A binder at this site on a periplasmic protein from Campylobacterota faces a chemically mixed surface. A helix presents acidic and basic side chains close together, an aspartate lies nearby, and adjoining loops offer both hydrocarbon and polar groups. The problem is to cover the nonpolar surface while leaving the charged and polar groups with suitable partners.

The target sequence, which may be a single domain of the protein, is: MKLFATFIFLAFVSFASESSDNLRVQILEKIITEISVNKEIKVWSDNKNILNTLKSHNILNTTDNCEDASIIILQEQNNLLEECSSKTIFVLNYEMLSEIPKSFGALFWKKGRPNIVILKSRIKAQSIQVSNDLKPYLEEKIW

The starting binder is a nanobody (VHH) of 113 residues: DVQLVESGGGLVQPGGSLRLSCAASESAFINTTAAWYRQGPGEQRELVAVILTNGSLKYADSVKGRFTISRDNAKNMVYLLMSNLRPEDTAVYYCNRFYSGPWGQGTQVTVSS

Structure prediction before any mutation:
């Protein structure tokens, strides 16, 4: 049995949309705003609904292609182009952590609840810093 | 246990300026994204301005060009400079870490002639 840290919702703000993508995108925005990388944050996702919702929220800079991105939110393994495989990658499925060794973490639903995993060794290897708010989601390995 | 104290609000005429301050306990703003929010009468709390850990700034369209968020990490303080204020800016203003609680009492800004 795998145990994951469930994201505890402290305080979210209202947006016009009430879709499940709106909640998922707010969680992604919290995660991405709570990491520190040594370059301008610009986000791409292969999931068009997520990308459009990120654009409408206007919290994070976005791009329409992975080559211009500094951070990739990846829904499907097969959508990761070779020229983008060295980018900072966050995945939307737990099993993809094993399939994409460069990915630093995952957000996924289990039993109706959002779960977050951030791999400690991978953020260290990539010089990614995380805030105190993200430390409960650090894991030593894939389970 | 994070405690937040907003201050600097008041009554101003349209076109006026105010500077809001936010003090936080326990180094709460160190290495995290900070934000100002506001809640008008009968409305839900909305995001006004964000300052990311890398120094990047984001603003709601309704305040862009008029409001400036800033921070002083040594003092664990976050500020909102509001200029060219309009009646629709009337609200209780709150600071916090991005998408986080708990909330402080807020500071009332009233823009009226």
């Amino acid at each position: 049995m795998k145990l994951f840290a469930t994201f505890i919702f402290l305080a979210f703000v209202s947006f016009a949309s009430e879709s499940s993508d709106n909640l998922r995108v707010q969680i992604l925005e919290k995660i991405i705003t709570e990491i520190s990388v040594n370059k301008e944050i610009k986000v791409w996702s292969d999931n068009k609904n997520i990308l459009n919702t990120l654009k409408s929220h206007n919290i994070l800079n976005t791009t329409d292609n992975c080559e211009d991105a500094s951070i990739i939110i990846l829904q499907e393994q097969n959508n990761l182009l070779e020229e983008c495989s060295s980018k900072t990658i966050f995945v939307l499925n737990y099993e993809m952590l094993s399939e994409i060794p460069k990915s630093f973490g995952a957000l996924f639903w289990k039993k109706g609840r959002p779960n977050i995993v951030i791999l400690k060794s991978r953020i260290k290897a990539q010089s990614i810093q995380v805030s105190n708010d993200l430390k409960p989601y650090l894991e030593e390995k894939i389970w | 246990d994070v405690q937040l104290v907003e201050s600097g609000g008041g009554l101003v005429q349209p076109g006026g300026s105010l500077r809001l301050s936010c003090a936080a306990s326990e180094s709460a703003f160190i290495n995290t994204t900070a934000a100002w929010y506001r809640q008008g009468p009968g409305e839900q709390r909305e995001l006004v301005a964000v300052i990311l850990t890398n120094g990047s700034l984001k603003y709601a369209d309704s305040v862009k060009g008029r409001f400036t968020i800033s921070r002083d990490n040594a003092k664990n303080m976050v500020y909102l400079l509001m200029s060219n204020l309009r009646p629709e800016d009337t609200a209780v203003y709150y600071c916090n870490r991005f998408y986080s609680g708990p909330w402080g009492q807020g500071t009332q800004v009233t823009v009226s002639s």

Numbering runs sequentially along each chain and follows no antibody scheme. All structures here are computed, and the effect of each sequence change is inferred from those predictions rather than measured.

In the starting model, the binder's CDR3 lies against the target helix bearing Gln26, Glu29, Lys30 and Thr33, while CDR1 reaches target Thr33 and Glu34. CDR2 and the framework meet the target loop holding Ile59 and Asn61, and other framework residues touch the target near its N terminus. Each round makes one replacement in the running best, which is initially the starting design.

Round 1 makes K58S in CDR2, and the variant is expected to be a weaker binder. Binder Lys58 rests against target Ile59 and hydrogen bonds to target Asn61. The serine variant has no reliable pose, so its contacts are unknown, but such a short side chain probably cannot span the distance to this loop.

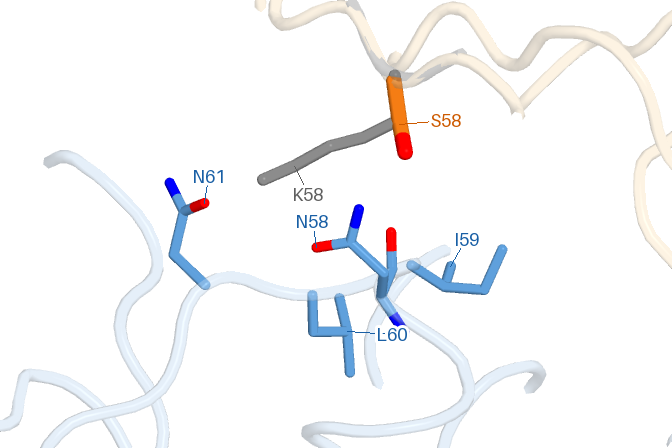
K58S laid onto the earlier design's pose near target Ile59 and Asn61, with the old side chain gray, the new one orange and target residues blue, as in all close-ups. Dashes in these pictures mark polar contacts in a single prediction; the text follows the consensus of the predictions, so the two can differ.

In round 2, F98W in CDR3 gives what is expected to be a weaker binder. Binder Phe98 sits against target Glu29, Thr33 and Ile59, and its backbone hydrogen bonds to target Lys30. With tryptophan the complex is not placed confidently, which suggests that the larger double ring is hard to fit between the helix and the loop.

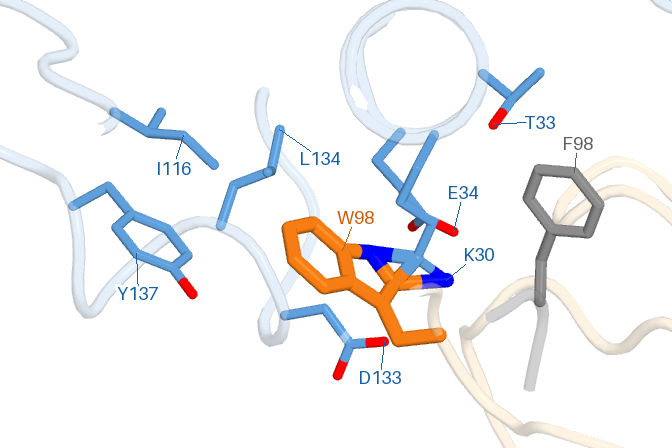
F98W with surrounding target residues, including Lys30, Thr33, Glu34 and Asp133.

Round 3 tries L52N in CDR2, and a weaker binder is expected. Binder Leu52 makes a nonpolar contact with target Thr33. Asparagine is similar in size but polar, and may be a poor cover for the threonine's methyl group, although the variant's pose is too uncertain to show this.

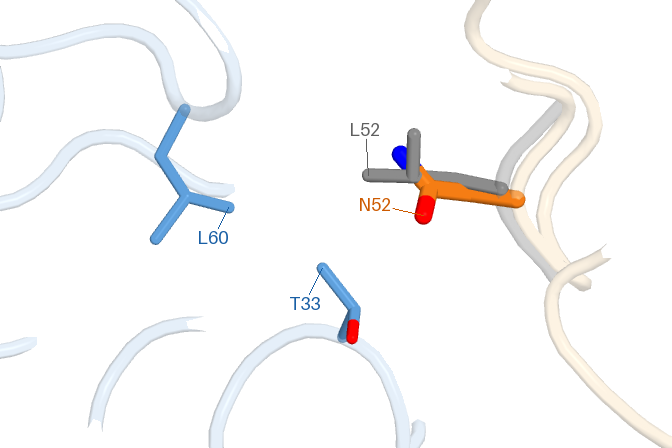
L52N laid onto the earlier design's pose beside target Thr33 and Leu60.

With T33K in CDR1, round 4 yields a design expected to bind more weakly. The binder's Thr33 lies against the target's Thr33 and hydrogen bonds to its backbone. Lysine might seem a partner for nearby target Glu34, but no dependable pose emerges. A long, charged chain probably cannot reproduce the close fit of a small hydroxyl side chain.

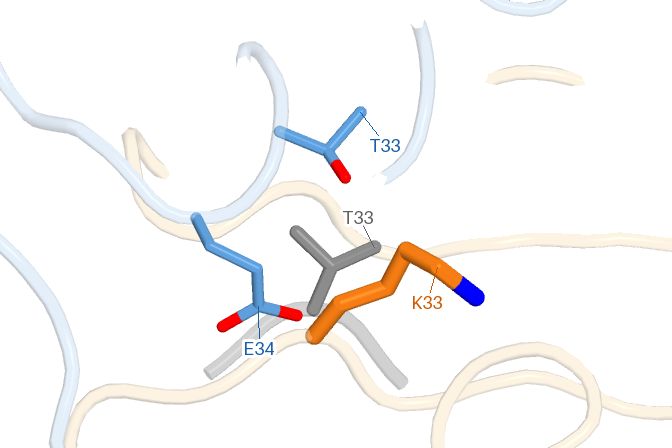
T33K next to target Thr33 and Glu34.

Round 5 brings F98S, which is expected to be a weaker binder. Serine could in principle keep the backbone hydrogen bond to target Lys30, but it has little with which to cover target Thr33 and Ile59. The pose becomes uncertain, consistent with a need for some nonpolar bulk here.

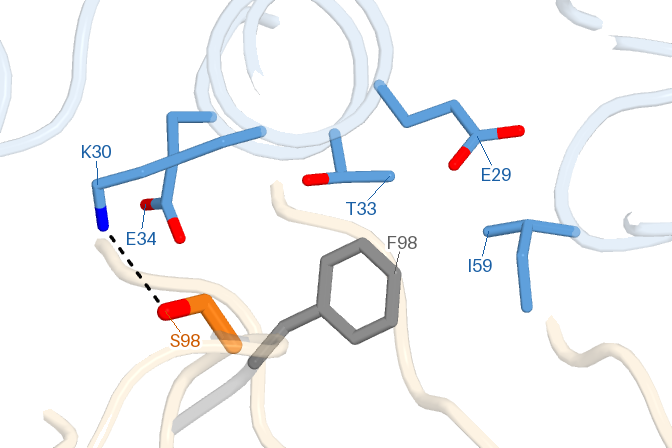
F98S among target Glu29, Lys30, Thr33, Glu34 and Ile59.

The replacement in round 6 is Y99I in CDR3, and the expected result is a weaker binder. Binder Tyr99 lies across target Val13, Gln26 and Lys30 and hydrogen bonds to target Glu29. Isoleucine has neither a flat ring nor a hydroxyl, and either loss could explain why the variant lacks a well-defined pose.

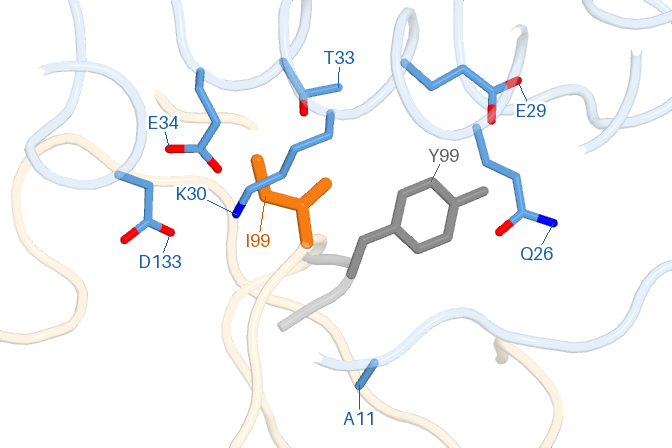
Y99I laid onto the earlier design's pose, with target residues including Gln26, Glu29 and Lys30.

Round 7 puts Y99R at the same position, and this variant is expected to be a weaker binder as well. Arginine could offer target Glu29 a hydrogen bond, but would also bring positive charge toward target Lys30. Again the placement is unreliable. Together, the two variants suggest that tyrosine's pairing of a neutral ring with a polar tip suits this spot.

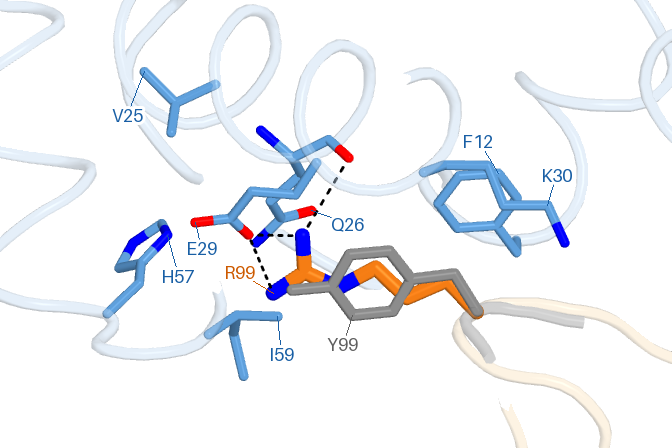
Y99R with target residues including Gln26, Glu29, Lys30 and Ile59.

In round 8, T53I in CDR2 is expected to make a stronger binder. Binder Thr53 only grazes target Thr33 and Ile35, whereas Ile53 settles against target Glu34. A glutamate has hydrocarbon below its charged tip, and the larger nonpolar side chain plausibly makes use of it. Although binder Tyr99 loses contact with target Val13, this design becomes the running best.

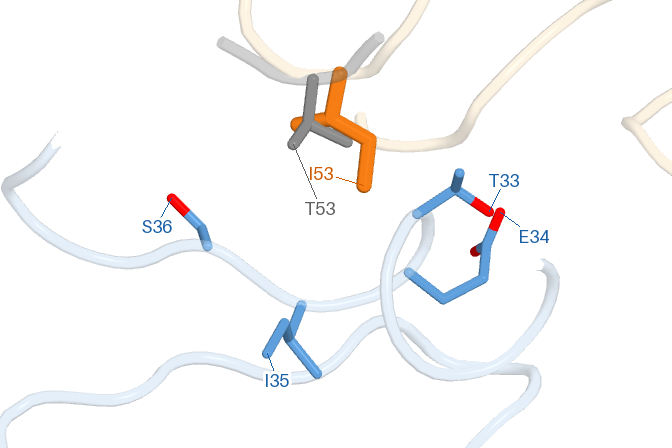
T53I beside target Thr33, Glu34, Ile35 and Ser36.

Round 9 adds K58L to that design, and the variant is expected to be a much weaker binder. Leucine could supply hydrocarbon for target Ile59, but it cannot hydrogen bond to target Asn61, and no trustworthy pose results. Taken with serine, it suggests that this position needs both reach and a polar end.

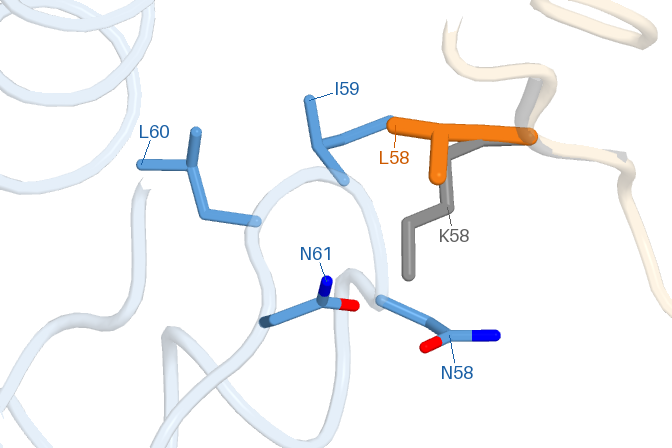
K58L laid onto the earlier design's pose along target Asn58, Ile59, Leu60 and Asn61.

F98K, in round 10, gives a design expected to bind much more weakly. The variant cannot be positioned with confidence. A likely reason is that lysine puts a charge where the phenylalanine ring covers target Thr33 and Ile59, close to the positive charge of target Lys30.

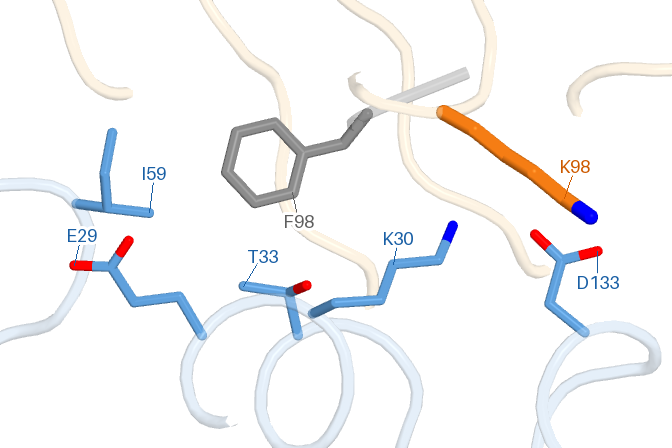
F98K laid onto the earlier design's pose near target Glu29, Lys30, Thr33, Ile59 and Asp133.

Round 11 makes S100M in CDR3, which is expected to be a stronger binder. Binder Ser100 hydrogen bonds to target Lys30, while Met100 lies against that residue instead, and binder Thr32 gains a hydrogen bond to target Asp133. Covering the lysine's hydrocarbon chain may be worth more than a polar contact that has to compete with water. Met100 joins Ile53 in the running best.

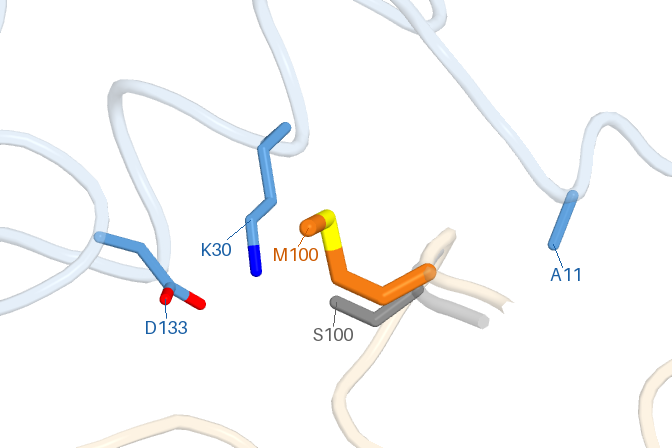
S100M with target Ala11, Lys30 and Asp133.

In round 12 the replacement is F98L, and a much stronger binder is expected. Leu98 keeps the backbone hydrogen bond to target Lys30 and the contacts with target Thr33 and Ile59, but gives up the ring's packing against Glu29 and Lys30. Binder Tyr99 now reaches target Ile59. Meanwhile, binder Arg97 comes close to the like charge of target Lys30, and hydrogen bonds from binder Thr32 to target Asp133 and from binder Thr33 to target Glu34 are lost.

These contacts alone do not explain so large a gain. One reading that also fits tryptophan, serine and lysine is that the position prefers a medium-sized nonpolar side chain, which lets the rest of CDR3 settle. Leu98 is carried into the running best.

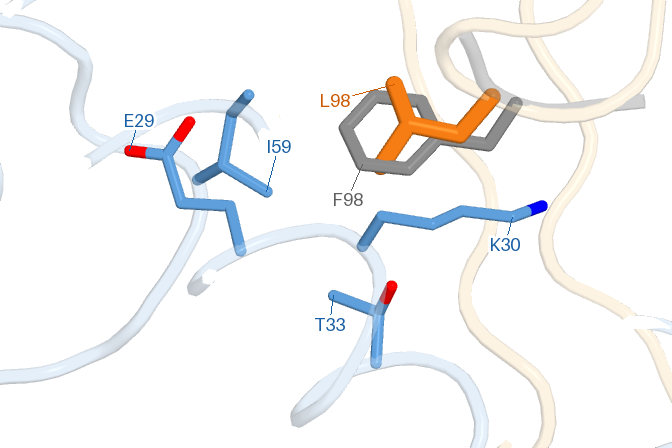
F98L among target Glu29, Lys30, Thr33 and Ile59.

Round 13 tries A28I in CDR1, with expected binding about unchanged. Neither alanine nor isoleucine holds a steady contact with the target, so the extra hydrocarbon has no evident partner. Elsewhere, the hydrogen bonds of binder Thr33 rearrange, binder Tyr99 touches target Phe15, and binder Arg97 is no longer close to target Lys30, all with no clear net effect. The running best keeps Ala28.

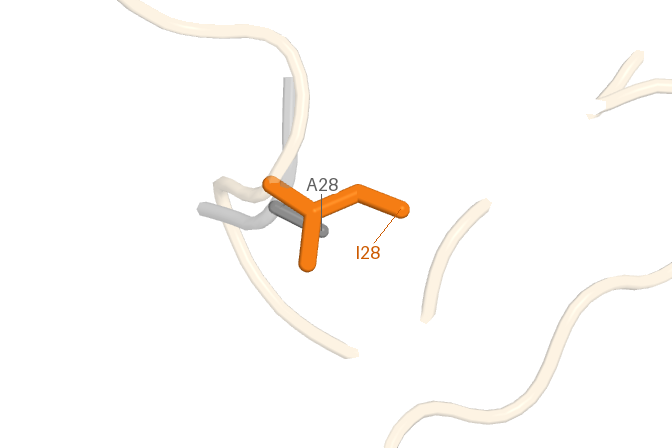
A28I, with no target residue near enough to be drawn.

With A34K in CDR1, round 14 produces a design expected to bind about as well as the running best. Neither side chain engages the target consistently, which probably explains the indifference to added charge. Target Glu34 loses a hydrogen bond from binder Thr32 and gains one from binder Thr33, and the backbone of binder Ala28 bonds to target Asn132. The replacement is not kept.

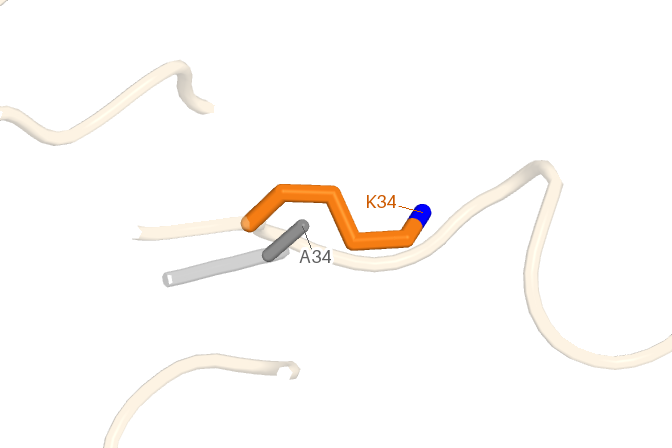
A34K, with no target residue within drawing range.

Round 15 reverses a CDR3 charge with R97E, and the variant is expected to be a much weaker binder. Binder Arg97 rests on target Asp133 and forms a salt bridge with it, while sitting near the like charge of target Lys30. Glu97 inverts this arrangement, pairing with Lys30 and facing the like charge of Asp133. The pose shifts, and binder Thr33 takes over from Thr32 in bonding to target Glu34. The two salt bridges are apparently not interchangeable, perhaps because the one to Asp133 helps hold the binder's orientation.

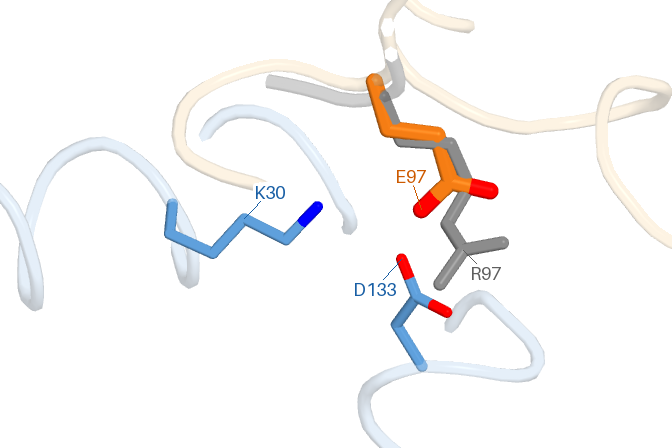
R97E with target Lys30 and Asp133.

In round 16, I30V in CDR1 is expected to give neither a stronger nor a weaker binder. Binder position 30 has no lasting target contact with either side chain, so removing a carbon plausibly costs little. Binder Gln44 picks up a contact with target Ser14, and binder Arg97 is no longer near target Lys30, but the running best stays as it is.

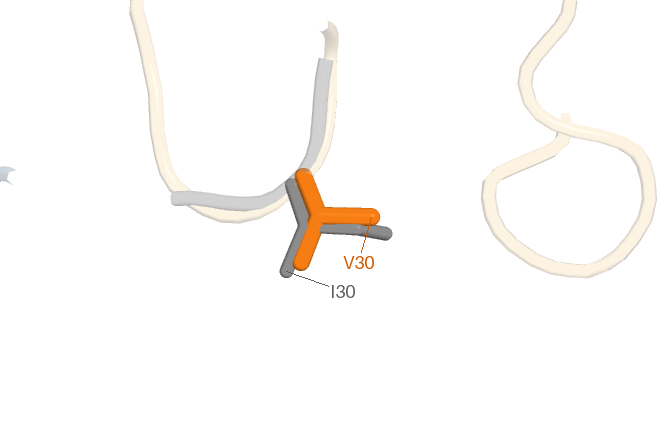
I30V, with no target residue close enough to appear.

The best design overall is the one from round 12, carrying T53I, S100M and F98L. Its modelled interface is confident, and it is expected to be a much stronger binder than the starting design.

Its sequence is: DVQLVESGGGLVQPGGSLRLSCAASESAFINTTAAWYRQGPGEQRELVAVILINGSLKYADSVKGRFTISRDNAKNMVYLLMSNLRPEDTAVYYCNRLYMGPWGQGTQVTVSS

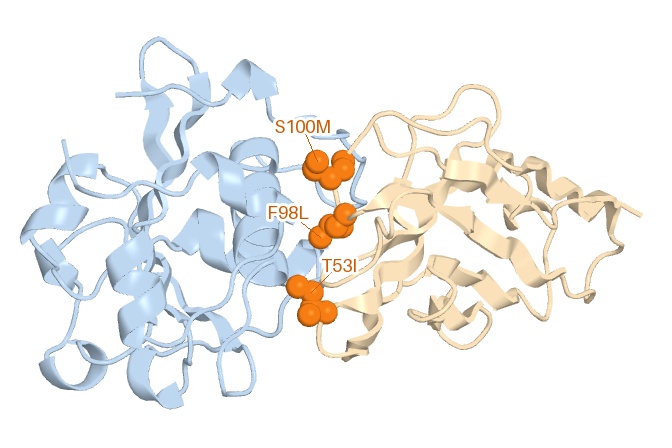
The whole final complex, with the target pale blue, the binder pale orange and the side chains that differ from the start as orange spheres.

The predictions favor a binder that covers the hydrocarbon parts of this site, including the stems of its charged residues. At the center, binder position 98 does best with a medium-sized aliphatic side chain against target Thr33 and Ile59. Nonpolar side chains are also favored at binder position 52 against target Thr33, at 53 against Glu34 and at 100 against Lys30.

Around that packing, the predictions favor keeping specific polar partners: binder Arg97 for target Asp133, Tyr99 with its ring on the helix and its hydroxyl toward target Glu29, the long Lys58 for target Ile59 and Asn61, and the small Thr33 for the target backbone. They disfavor a bulky, tiny or positively charged residue at binder position 98, an amide at 52, lysine at 33, an acid at 97, and the substitutes tried at 58 and 99. The changes tried at binder positions 28, 30 and 34, which have no steady hold on the target, offer no predicted gain.